The target is the Nex18 symbiotically induced protein from Chitinophagaceae; the sequence used here may represent a single domain of it.

Target sequence: MYLIPAKGNLVEVAQANPDFSYLVAAVLRASTGATNIAGVLTSAGPFTLFAPTNSAFIDAGFATIDDINAADPDVLAAILTYHVVAGRVFSSDLTNDATPATANGQTVTIGISGSGATVKGMANATASNITAANIMARNGVVHVIDKVLLPQ

The binder is a helical miniprotein of 70 residues, starting from this sequence: DEKKKLRKFAERFIRYIKRGGSIEKFYEALKNFSPRVRRVFESIFRRYGSNPEKLLRVFRINARLLLIIL

Here is the predicted structure of the unmutated complex.
């Protein structure tokens, strides 16, 4: 009798959801450059991933998967590592105005209000909403966001 | 600064290539940019330099991304 795995790693969690197909494409494209992002996200971690939806990527200017595949892998890696925070950071751990450091080295800004939780990149005009939180992976946690986080 | 230089470079590059110009004119200008910016455009020129339509599409995407993250 085999034990059924409880959950996949961060990449497998993203691959299982069709609303992350742009994110998966971006991870694979970025991993063809100097930084093996897919390898990092499948490693022991743990990590917290702020996962943008397909509509978030489209709003950021990636109208199609072909646009993601045309992006420079290392520029894309700089953007993707801005979505990764070390450790398991659950939504209950988030505090208003916190500025956690990302794997990119720059910080994002957390917003907590009566209307919900947000995360804002340094180059974003407005904060990204966390639309679903605490999606568990074997090596971390995923929070779904509605805007791609942009570093400075 | 580099963002301002990049905006001017992109405008001139797009106009020149649309008129049938060649990428060779622009290699010297790349020396005025940081290693990251220079490497991105050198790769694009090398890979797409013989296909003006695809060159411009790929150039526009990457110039926009660089302007965001610089």
């Amino acid at each position: 009798m085999y034990l059924i795995p409880a959950k996949g790693n961060l990449v497998e969690v993203a691959q299982a959801n069709p609303d992350f197909s742009y994110l998966v494409a971006a991870v694979l494209r970025a991993s063809t450059g100097a930084t093996n992002i897919a390898g990092v996200l499948t490693s022991a971690g743990p990590f917290t991933l702020f996962a943008p939806t397909n509509s978030a990527f489209i709003d950021a200017g990636f109208a199609t998967i072909d646009d993601i595949n045309a992006a420079d892998p290392d520029v894309l890696a700089a953007i993707l590592t801005y979505h990764v925070v070390a450790g398991r950071v659950f939504s209950s751990d988030l505090t208003n105005d916190a500025t956690p450091a990302t794997a990119n080295g720059q910080t994002v800004t957390i917003g907590i209000s009566g209307s919900g939780a947000t995360v804002k990149g340094m180059a974003n005009a407005t904060a990204s909403n966390i639309t679903a939180a605490n999606i568990m992976a074997r090596n971390g946690v995923v929070h779904v966001i509605d805007k791609v986080l942009l570093p400075q | 600064d580099e963002k301002k230089k990049l905006r001017k470079f992109a405008e001139r590059f797009i106009r020149y290539i649309k008129r049938g110009g060649s990428i060779e004119k622009f290699y010297e200008a790349l020396k005025n940019f940081s290693p990251r910016v220079r490497r991105v455009f050198e790769s694009i020129f090398r890979r797409y330099g013989s296909n003006p339509e695809k060159l411009l599409r790929v150039f526009r995407i990457n110039a926009r991304l660089l302007l965001i993250i610089l």

The site on the target spans helices and neighbouring loops. It offers an acidic stretch (Asp66, Asp67, Asp72 and Asp74), accessible backbone around Ala70, and nonpolar surface from Phe62, Val75, Ile79, Leu150 and Pro151. The binder meets it with its third and fourth helices. All structures and binding effects described here come from computation rather than experiment.

Each variant is made from, and compared with, the reference, meaning the best design up to that point.

## Variant 1: Thr57

Threonine in place of the binder's Arg57 is predicted to be deleterious. In the reference, this helix 4 arginine forms a salt bridge with the target's Asp67. Threonine is short and uncharged, so it probably cannot supply that attraction, although the variant cannot be placed reliably on the target.

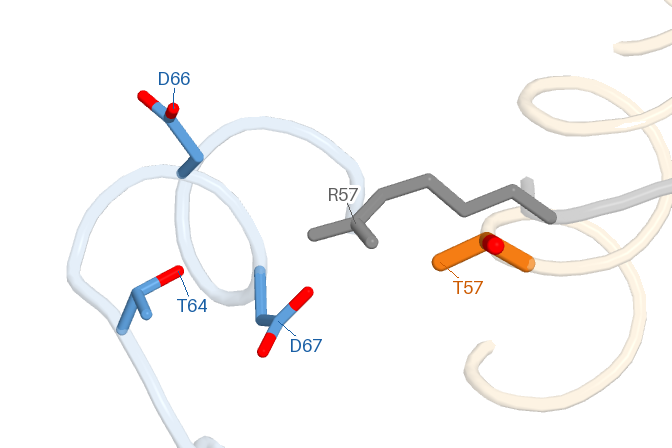
Threonine (orange) in place of the binder's Arg57 (gray), with target residues Thr64, Asp66 and Asp67 in blue. Throughout, dashed lines are the polar contacts of just the one model drawn; the description keeps to bonds found in a majority of the models.

## Variant 2: Trp57

Tryptophan in place of the binder's Arg57 is predicted to be harmful, and again no dependable binding arrangement emerges. Since both a small and a bulky neutral side chain fall short, the positive charge facing the target's Asp67 is the likely missing ingredient. Arg57 stays.

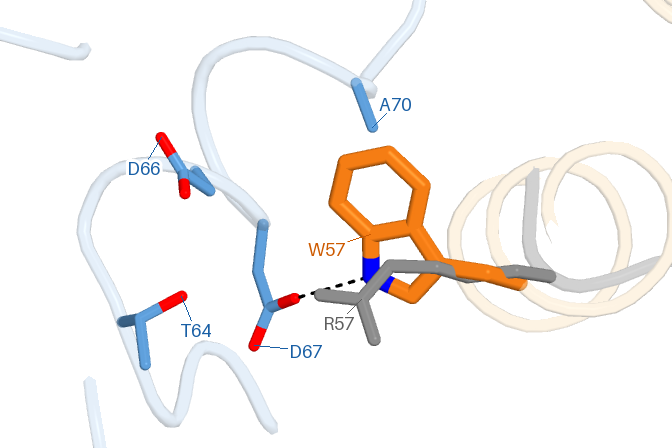
Tryptophan in place of the binder's Arg57, with target residues Thr64, Asp66, Asp67 and Ala70.

## Variant 3: Arg43

Arginine in place of the binder's Ser43 is predicted to be beneficial. The serine, on helix 3, makes no lasting contact, whereas arginine forms salt bridges with the target's Asp72 and Asp74. Its length and broad, charged tip appear well suited to reaching both carboxylates. This variant becomes the reference.

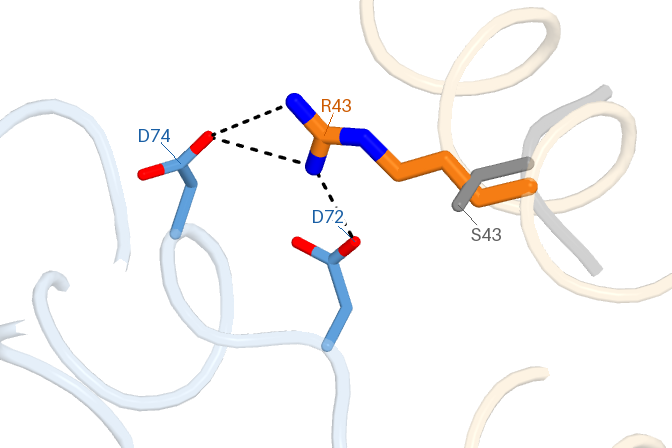
Arginine in place of the binder's Ser43, with the target's Asp72 and Asp74.

## Variant 4: Met69

Near the end of binder helix 4, methionine in place of Ile69 is predicted to be helpful. Both side chains rest against the target's Val75, Ile79 and Pro151, so the gain may reflect an easier fit for the flexible, unbranched methionine. The binder's Arg57 also gains contact with the target's Asp66, including a hydrogen bond to its backbone. Met69 is carried forward.

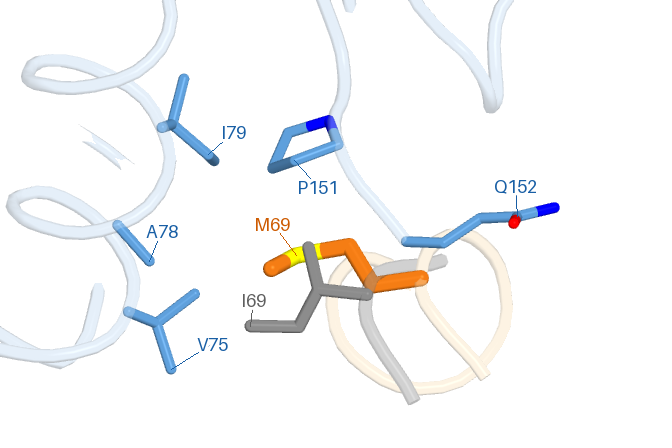
Methionine in place of the binder's Ile69, with target residues including Val75, Ile79 and Pro151.

## Variant 5: Trp36 and Gly50

Tryptophan in place of the binder's Arg36, with glycine in place of Ser50, is predicted to be beneficial. Arg36, on helix 3, only grazes the target's Gln152, while tryptophan lies against its Val75. The binder's Val40 now meets Val75 too, although Met69 leaves it and Arg57 loses its backbone hydrogen bond.

Loop position 50 has no stable target contact before or after. Better nonpolar cover of Val75 is a plausible explanation, but an effect of glycine on the loop cannot be excluded. Both replacements join the reference.

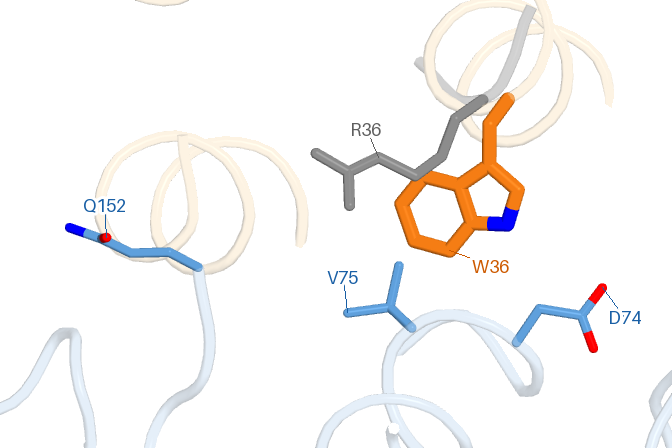
Tryptophan in place of the binder's Arg36, with the target's Asp74, Val75 and Gln152.

## Variant 6: His36 and Asp64

Histidine in place of the binder's Trp36 and aspartate in place of Arg64 are together predicted to be strongly deleterious, and the complex becomes uncertain. In the reference, Trp36 covers the target's Val75, while Arg64 on helix 4 hydrogen bonds to the target's Ala60 backbone and touches Gly61. Histidine offers less nonpolar surface, and aspartate cannot donate that hydrogen bond. Either could be responsible, and neither is kept.

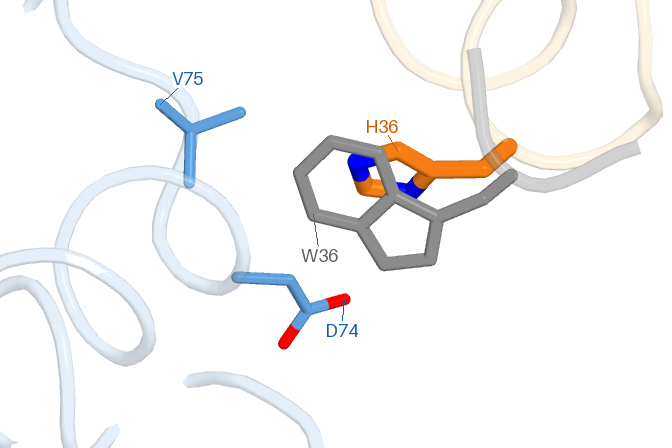
Histidine in place of the binder's Trp36, with the target's Asp74 and Val75.

## Variant 7: Leu69

Leucine in place of the binder's Met69 is predicted to be harmful. It keeps contact with the target's Pro151 but loses Ile79, and a new contact between the binder's Leu66 and the target's Val75 does not make up the difference. Both side chains are nonpolar, which suggests that reach and shape matter here. Met69 remains.

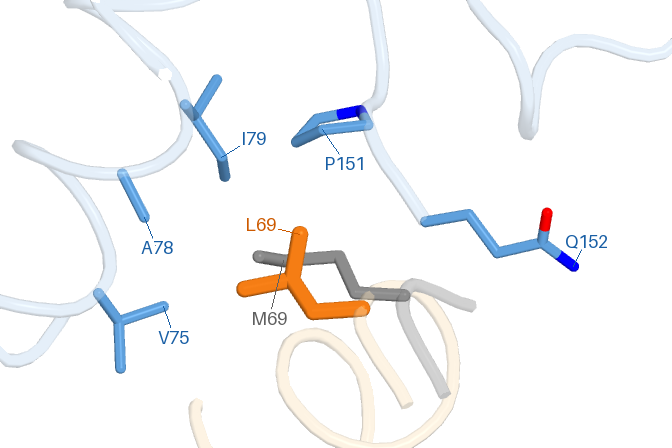
Leucine in place of the binder's Met69, with target residues including Val75, Ile79 and Pro151.

## Variant 8: Gln47 and Phe66

The combination of glutamine in place of the binder's Arg47 and phenylalanine in place of Leu66 is predicted to be neutral. On helix 3, Gln47 removes a positive charge near the target's Arg29 and makes no lasting contact. On helix 4, Phe66 sits against the target's Val75, which leucine only brushes.

The binder's Trp36 and Ile61 gain contacts with the target's Ala78 and Ala70 respectively, while its Ile68 loses the target's Leu150. These changes may cancel, or each may matter little. The reference is unchanged.

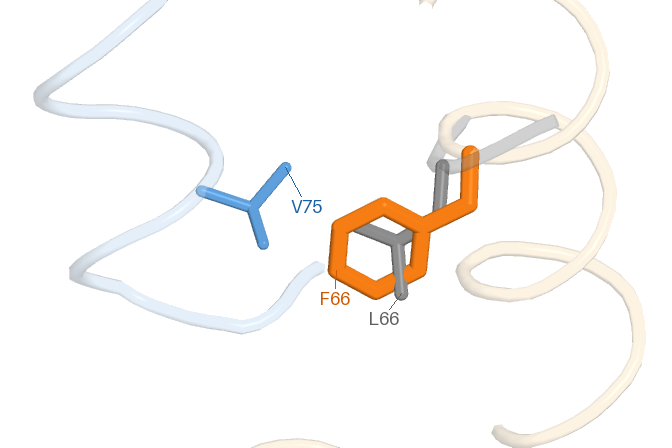
Phenylalanine in place of the binder's Leu66, with the target's Val75.

## Variant 9: Glu18 and Thr68

Glutamate in place of the binder's Lys18, paired with threonine in place of Ile68, is predicted to be helpful. Position 18, on helix 1, has no stable target contact in either form. On helix 4, Ile68 rests on the target's Leu150, whereas threonine only skims Leu150 and Ala123. The binder's Asn62 gains packing against the target's Asp72. The contacts do not clearly explain the benefit or assign it to either replacement. Both are carried forward.

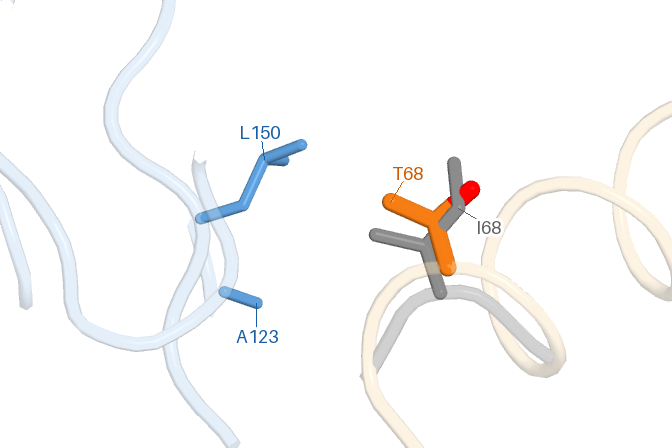
Threonine in place of the binder's Ile68, with the target's Ala123 and Leu150.

## Variant 10: Lys43 and His69

Lysine in place of the binder's Arg43, with histidine in place of Met69, is predicted to be very harmful. No reliable complex is obtained. Lysine keeps the charge but may span the target's Asp72 and Asp74 less well than arginine, and histidine brings a polar ring to where methionine meets the target's Ile79 and Pro151. Their effects cannot be separated, and both are dropped.

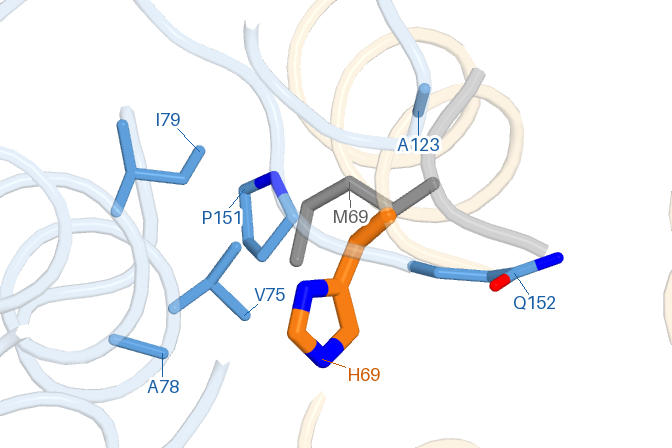
Histidine in place of the binder's Met69, with target residues including Val75, Ile79 and Pro151.

## Variant 11: Tyr40

Tyrosine in place of the binder's Val40 is predicted to be strongly deleterious. The compact valine on helix 3 fits against the target's Asp72 and Val75. A large aromatic ring probably crowds this spot, though the variant's placement is too uncertain to confirm that. Val40 is retained.

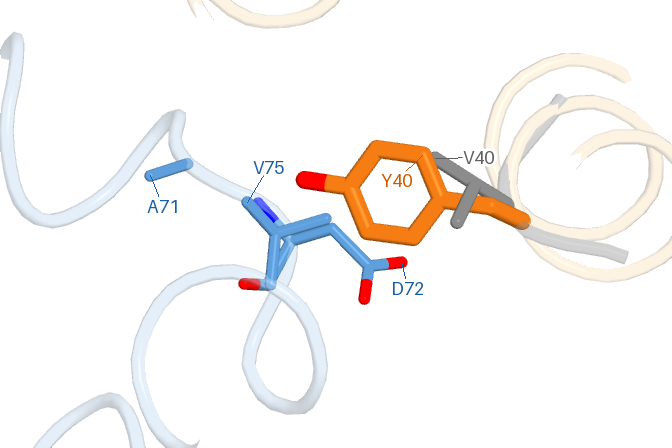
Tyrosine in place of the binder's Val40, laid onto the reference pose, with the target's Ala71, Asp72 and Val75.

## Variant 12: Gln43 and Phe48

On binder helix 3, glutamine in place of Arg43 and phenylalanine in place of Tyr48 are jointly predicted to be very harmful. The salt bridges to the target's Asp72 and Asp74 give way to a glancing contact with Asp72, and Phe48 loses tyrosine's faint contacts with the target's Arg29 and Asn69.

The binder's Val40 and Asn62 also lose packing on the target's Val75 and Asp72 respectively, while its Ile61 gains the target's Ala71. The missing salt bridges are the likeliest cause, though not tested alone here. Neither replacement is kept.

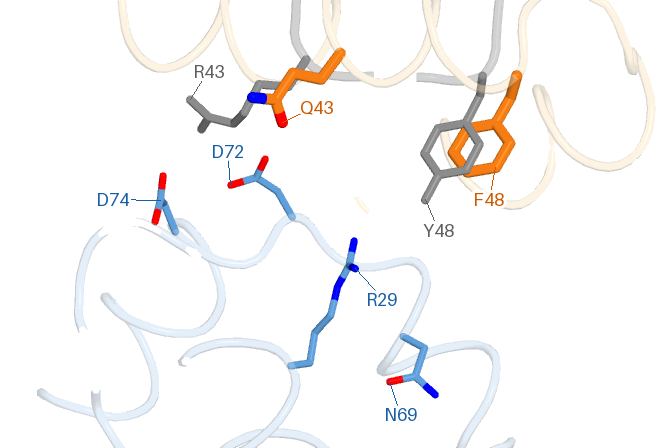
Glutamine in place of the binder's Arg43 and phenylalanine in place of Tyr48, with the target's Arg29, Asn69, Asp72 and Asp74.

## Variant 13: Leu62

Leucine in place of the binder's Asn62 is predicted to be severely deleterious. From helix 4, asparagine hydrogen bonds to the target's backbone at Ala70 and Asp72 and nestles against Ala71 and Asp72. Leucine is similar in size, but its side chain cannot form hydrogen bonds, which may be why no convincing complex results. Asn62 stays.

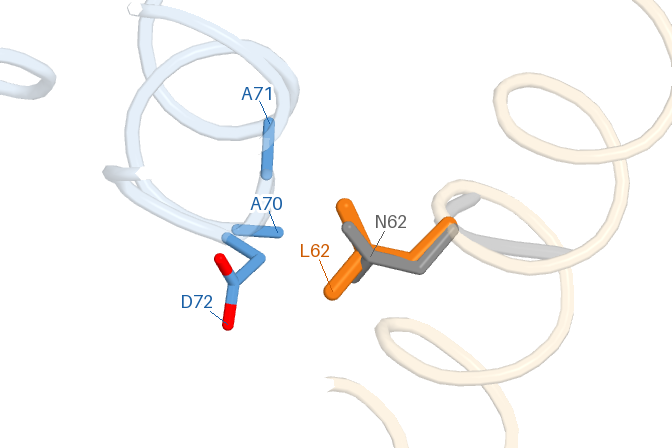
Leucine in place of the binder's Asn62, laid onto the reference pose, with the target's Ala70, Ala71 and Asp72.

## Variant 14: Ile68 and Val69

Isoleucine in place of the binder's Thr68, with valine in place of Met69, is predicted to be very harmful. Ile68 regains the target's Leu150, and Val69 touches its Val75 and Ile79 but misses Pro151.

Elsewhere, the binder's Leu66 takes over from Val40 on the target's Val75, Arg43 loses its salt bridge to Asp74, and Arg57 loses contact with Asp66. Adjacent beta-branched residues may shift how the whole binder sits, so that local packing costs contacts farther away. The reference stands.

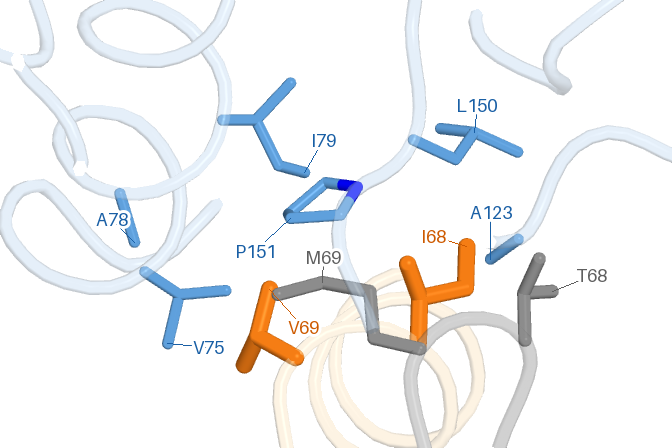
Valine in place of the binder's Met69 and isoleucine in place of Thr68, with target residues including Val75, Ile79, Leu150 and Pro151.

## Variant 15: Phe43 and Phe65

Phenylalanine in place of both Arg43 and Leu65 of the binder is predicted to be strongly deleterious, leaving the binding arrangement unresolved. Phe43 cannot form salt bridges with the target's Asp72 and Asp74. On helix 4, Phe65 may be too bulky where leucine meets the target's Phe62 and Val75. The share of each is unknown, and both are discarded.

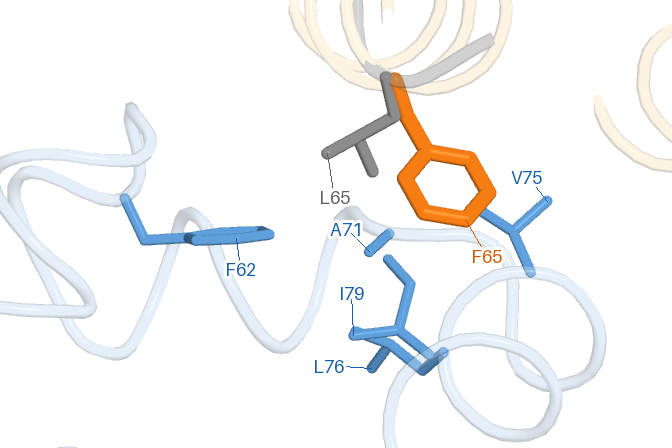
Phenylalanine in place of the binder's Leu65, laid onto the reference pose, with target residues including Phe62, Ala71 and Val75.

## Variant 16: His57 and Pro65

Histidine in place of the binder's Arg57, together with proline in place of Leu65, is predicted to be highly harmful. His57 makes a hydrogen bond to the target's Asp67 instead of a salt bridge and no longer touches Asp66. Pro65 keeps the target's Val75 but loses Phe62.

Along helix 4, Ile61 and Leu66 gain packing on the target's Ala71 and Val75, while Asn62 and Met69 lose it on Asp72 and Ile79. Proline may distort the helix, and the lost charge may add to the cost. Neither replacement is adopted.

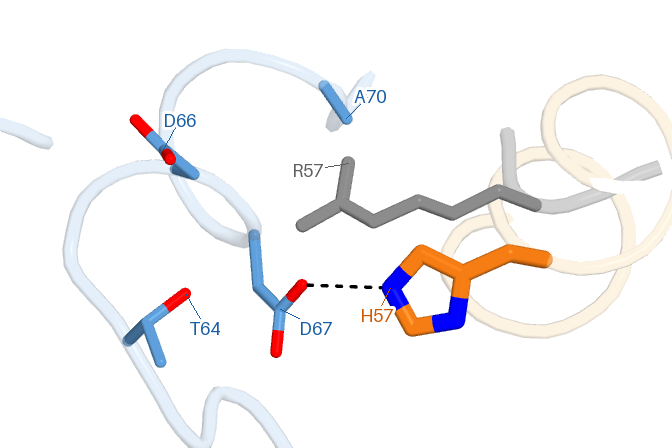
Histidine in place of the binder's Arg57, with the target's Thr64, Asp66, Asp67 and Ala70.

## Variant 17: Gln69

Glutamine in place of the binder's Met69 is predicted to be severely deleterious, with no trustworthy placement on the target. Glutamine has about the reach of methionine but ends in a polar amide, presumably a poor partner for the target's Ile79 and Pro151. Length alone seems insufficient, and Met69 is kept.

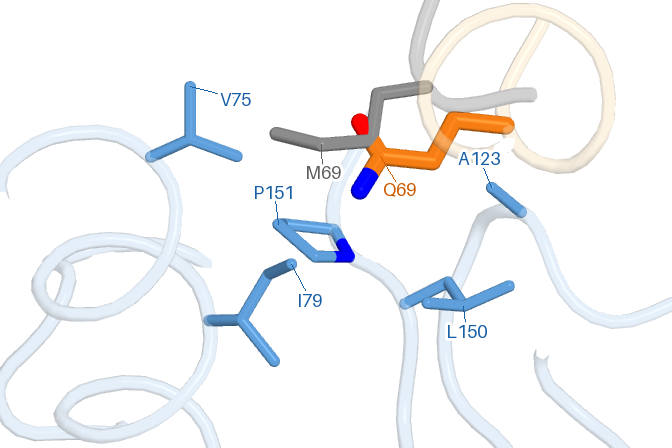
Glutamine in place of the binder's Met69, with target residues including Ile79, Leu150 and Pro151.

## Variant 18: Lys47

Lysine in place of the binder's Arg47 is predicted to be harmful. Either residue puts a positive charge near the target's Arg29, so the possible repulsion persists. The binder's Arg57 loses contact with the target's Asp66, but the contacts at position 47 itself do not explain the result. Arg47 remains.

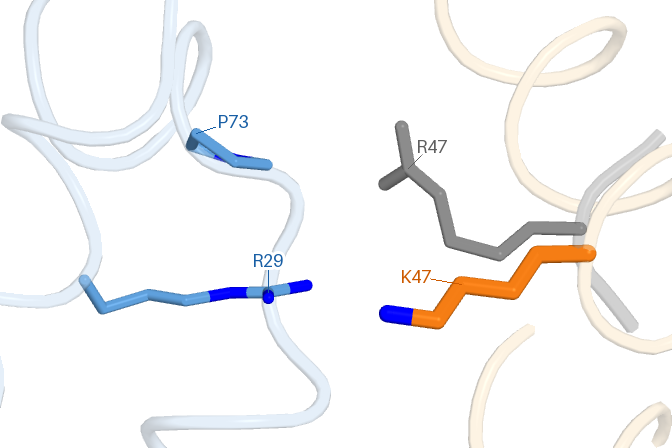
Lysine in place of the binder's Arg47, with the target's Arg29 and Pro73.

## Variant 19: Trp69

Tryptophan in place of the binder's Met69 is predicted to be very harmful. The complex cannot be modelled with confidence. Although largely nonpolar, the broad, rigid ring probably cannot fit where methionine lies against the target's Ile79 and Pro151. The replacement is not kept.

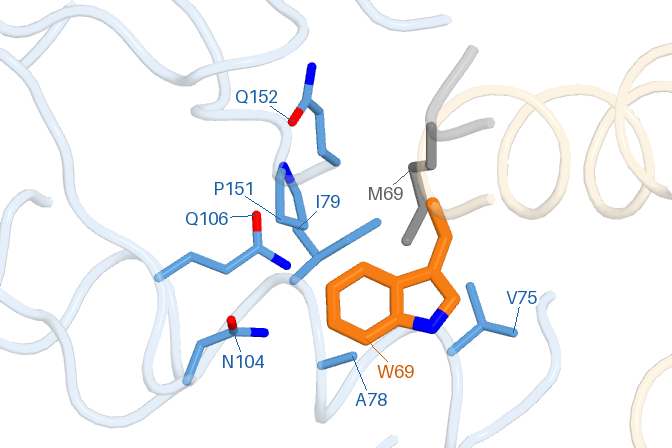
Tryptophan in place of the binder's Met69, with target residues including Val75, Ile79 and Pro151.

## The resulting design and what the target favors

The best design overall is variant 9, which differs from the start by Glu18, Trp36, Arg43, Gly50, Thr68 and Met69. It is predicted to be far better than the starting design, and its interface is modelled with confidence.

Final sequence: DEKKKLRKFAERFIRYIERGGSIEKFYEALKNFSPWVRRVFERIFRRYGGNPEKLLRVFRINARLLLTML

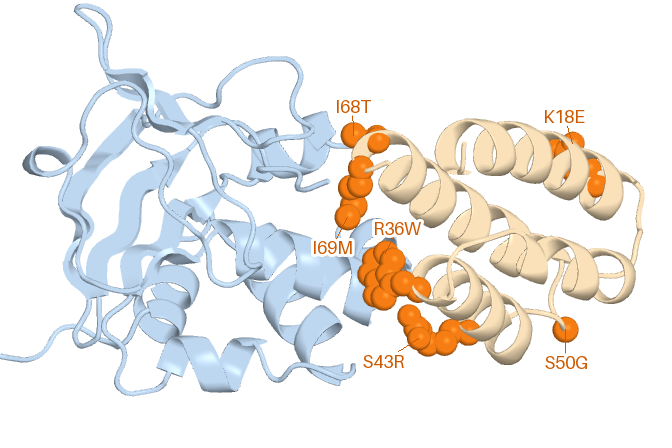
The whole final complex, with the target in pale blue, the binder in pale orange and the side chains that differ from the start as orange spheres.

The predictions favor a binder that meets the acidic stretch with arginines: Arg43 for the target's Asp72 and Asp74, and Arg57 for its Asp67. They also favor a compact hydrogen-bonding side chain, Asn62, against the target's backbone at Ala70 and Asp72. The binder's Arg64 adds a backbone hydrogen bond, to the target's Gly61 in the final design, though its contribution is not isolated.

For the nonpolar surface, fit appears to count more than bulk. The predictions favor the small Val40 beside the target's Val75, and the long, flexible, nonpolar Met69 against its Ile79 and Pro151. The binder's Trp36 and Leu65 complete the packing on Val75, with Leu65 also reaching the target's Phe62, but the evidence for these two comes only from paired replacements.

On these predictions, a designer should avoid uncharged residues at binder positions 43 and 57, a large ring at 40, a nonpolar substitute at 62, and branched, polar or bulky aromatic side chains at 69. Proline within helix 4 is probably also best avoided.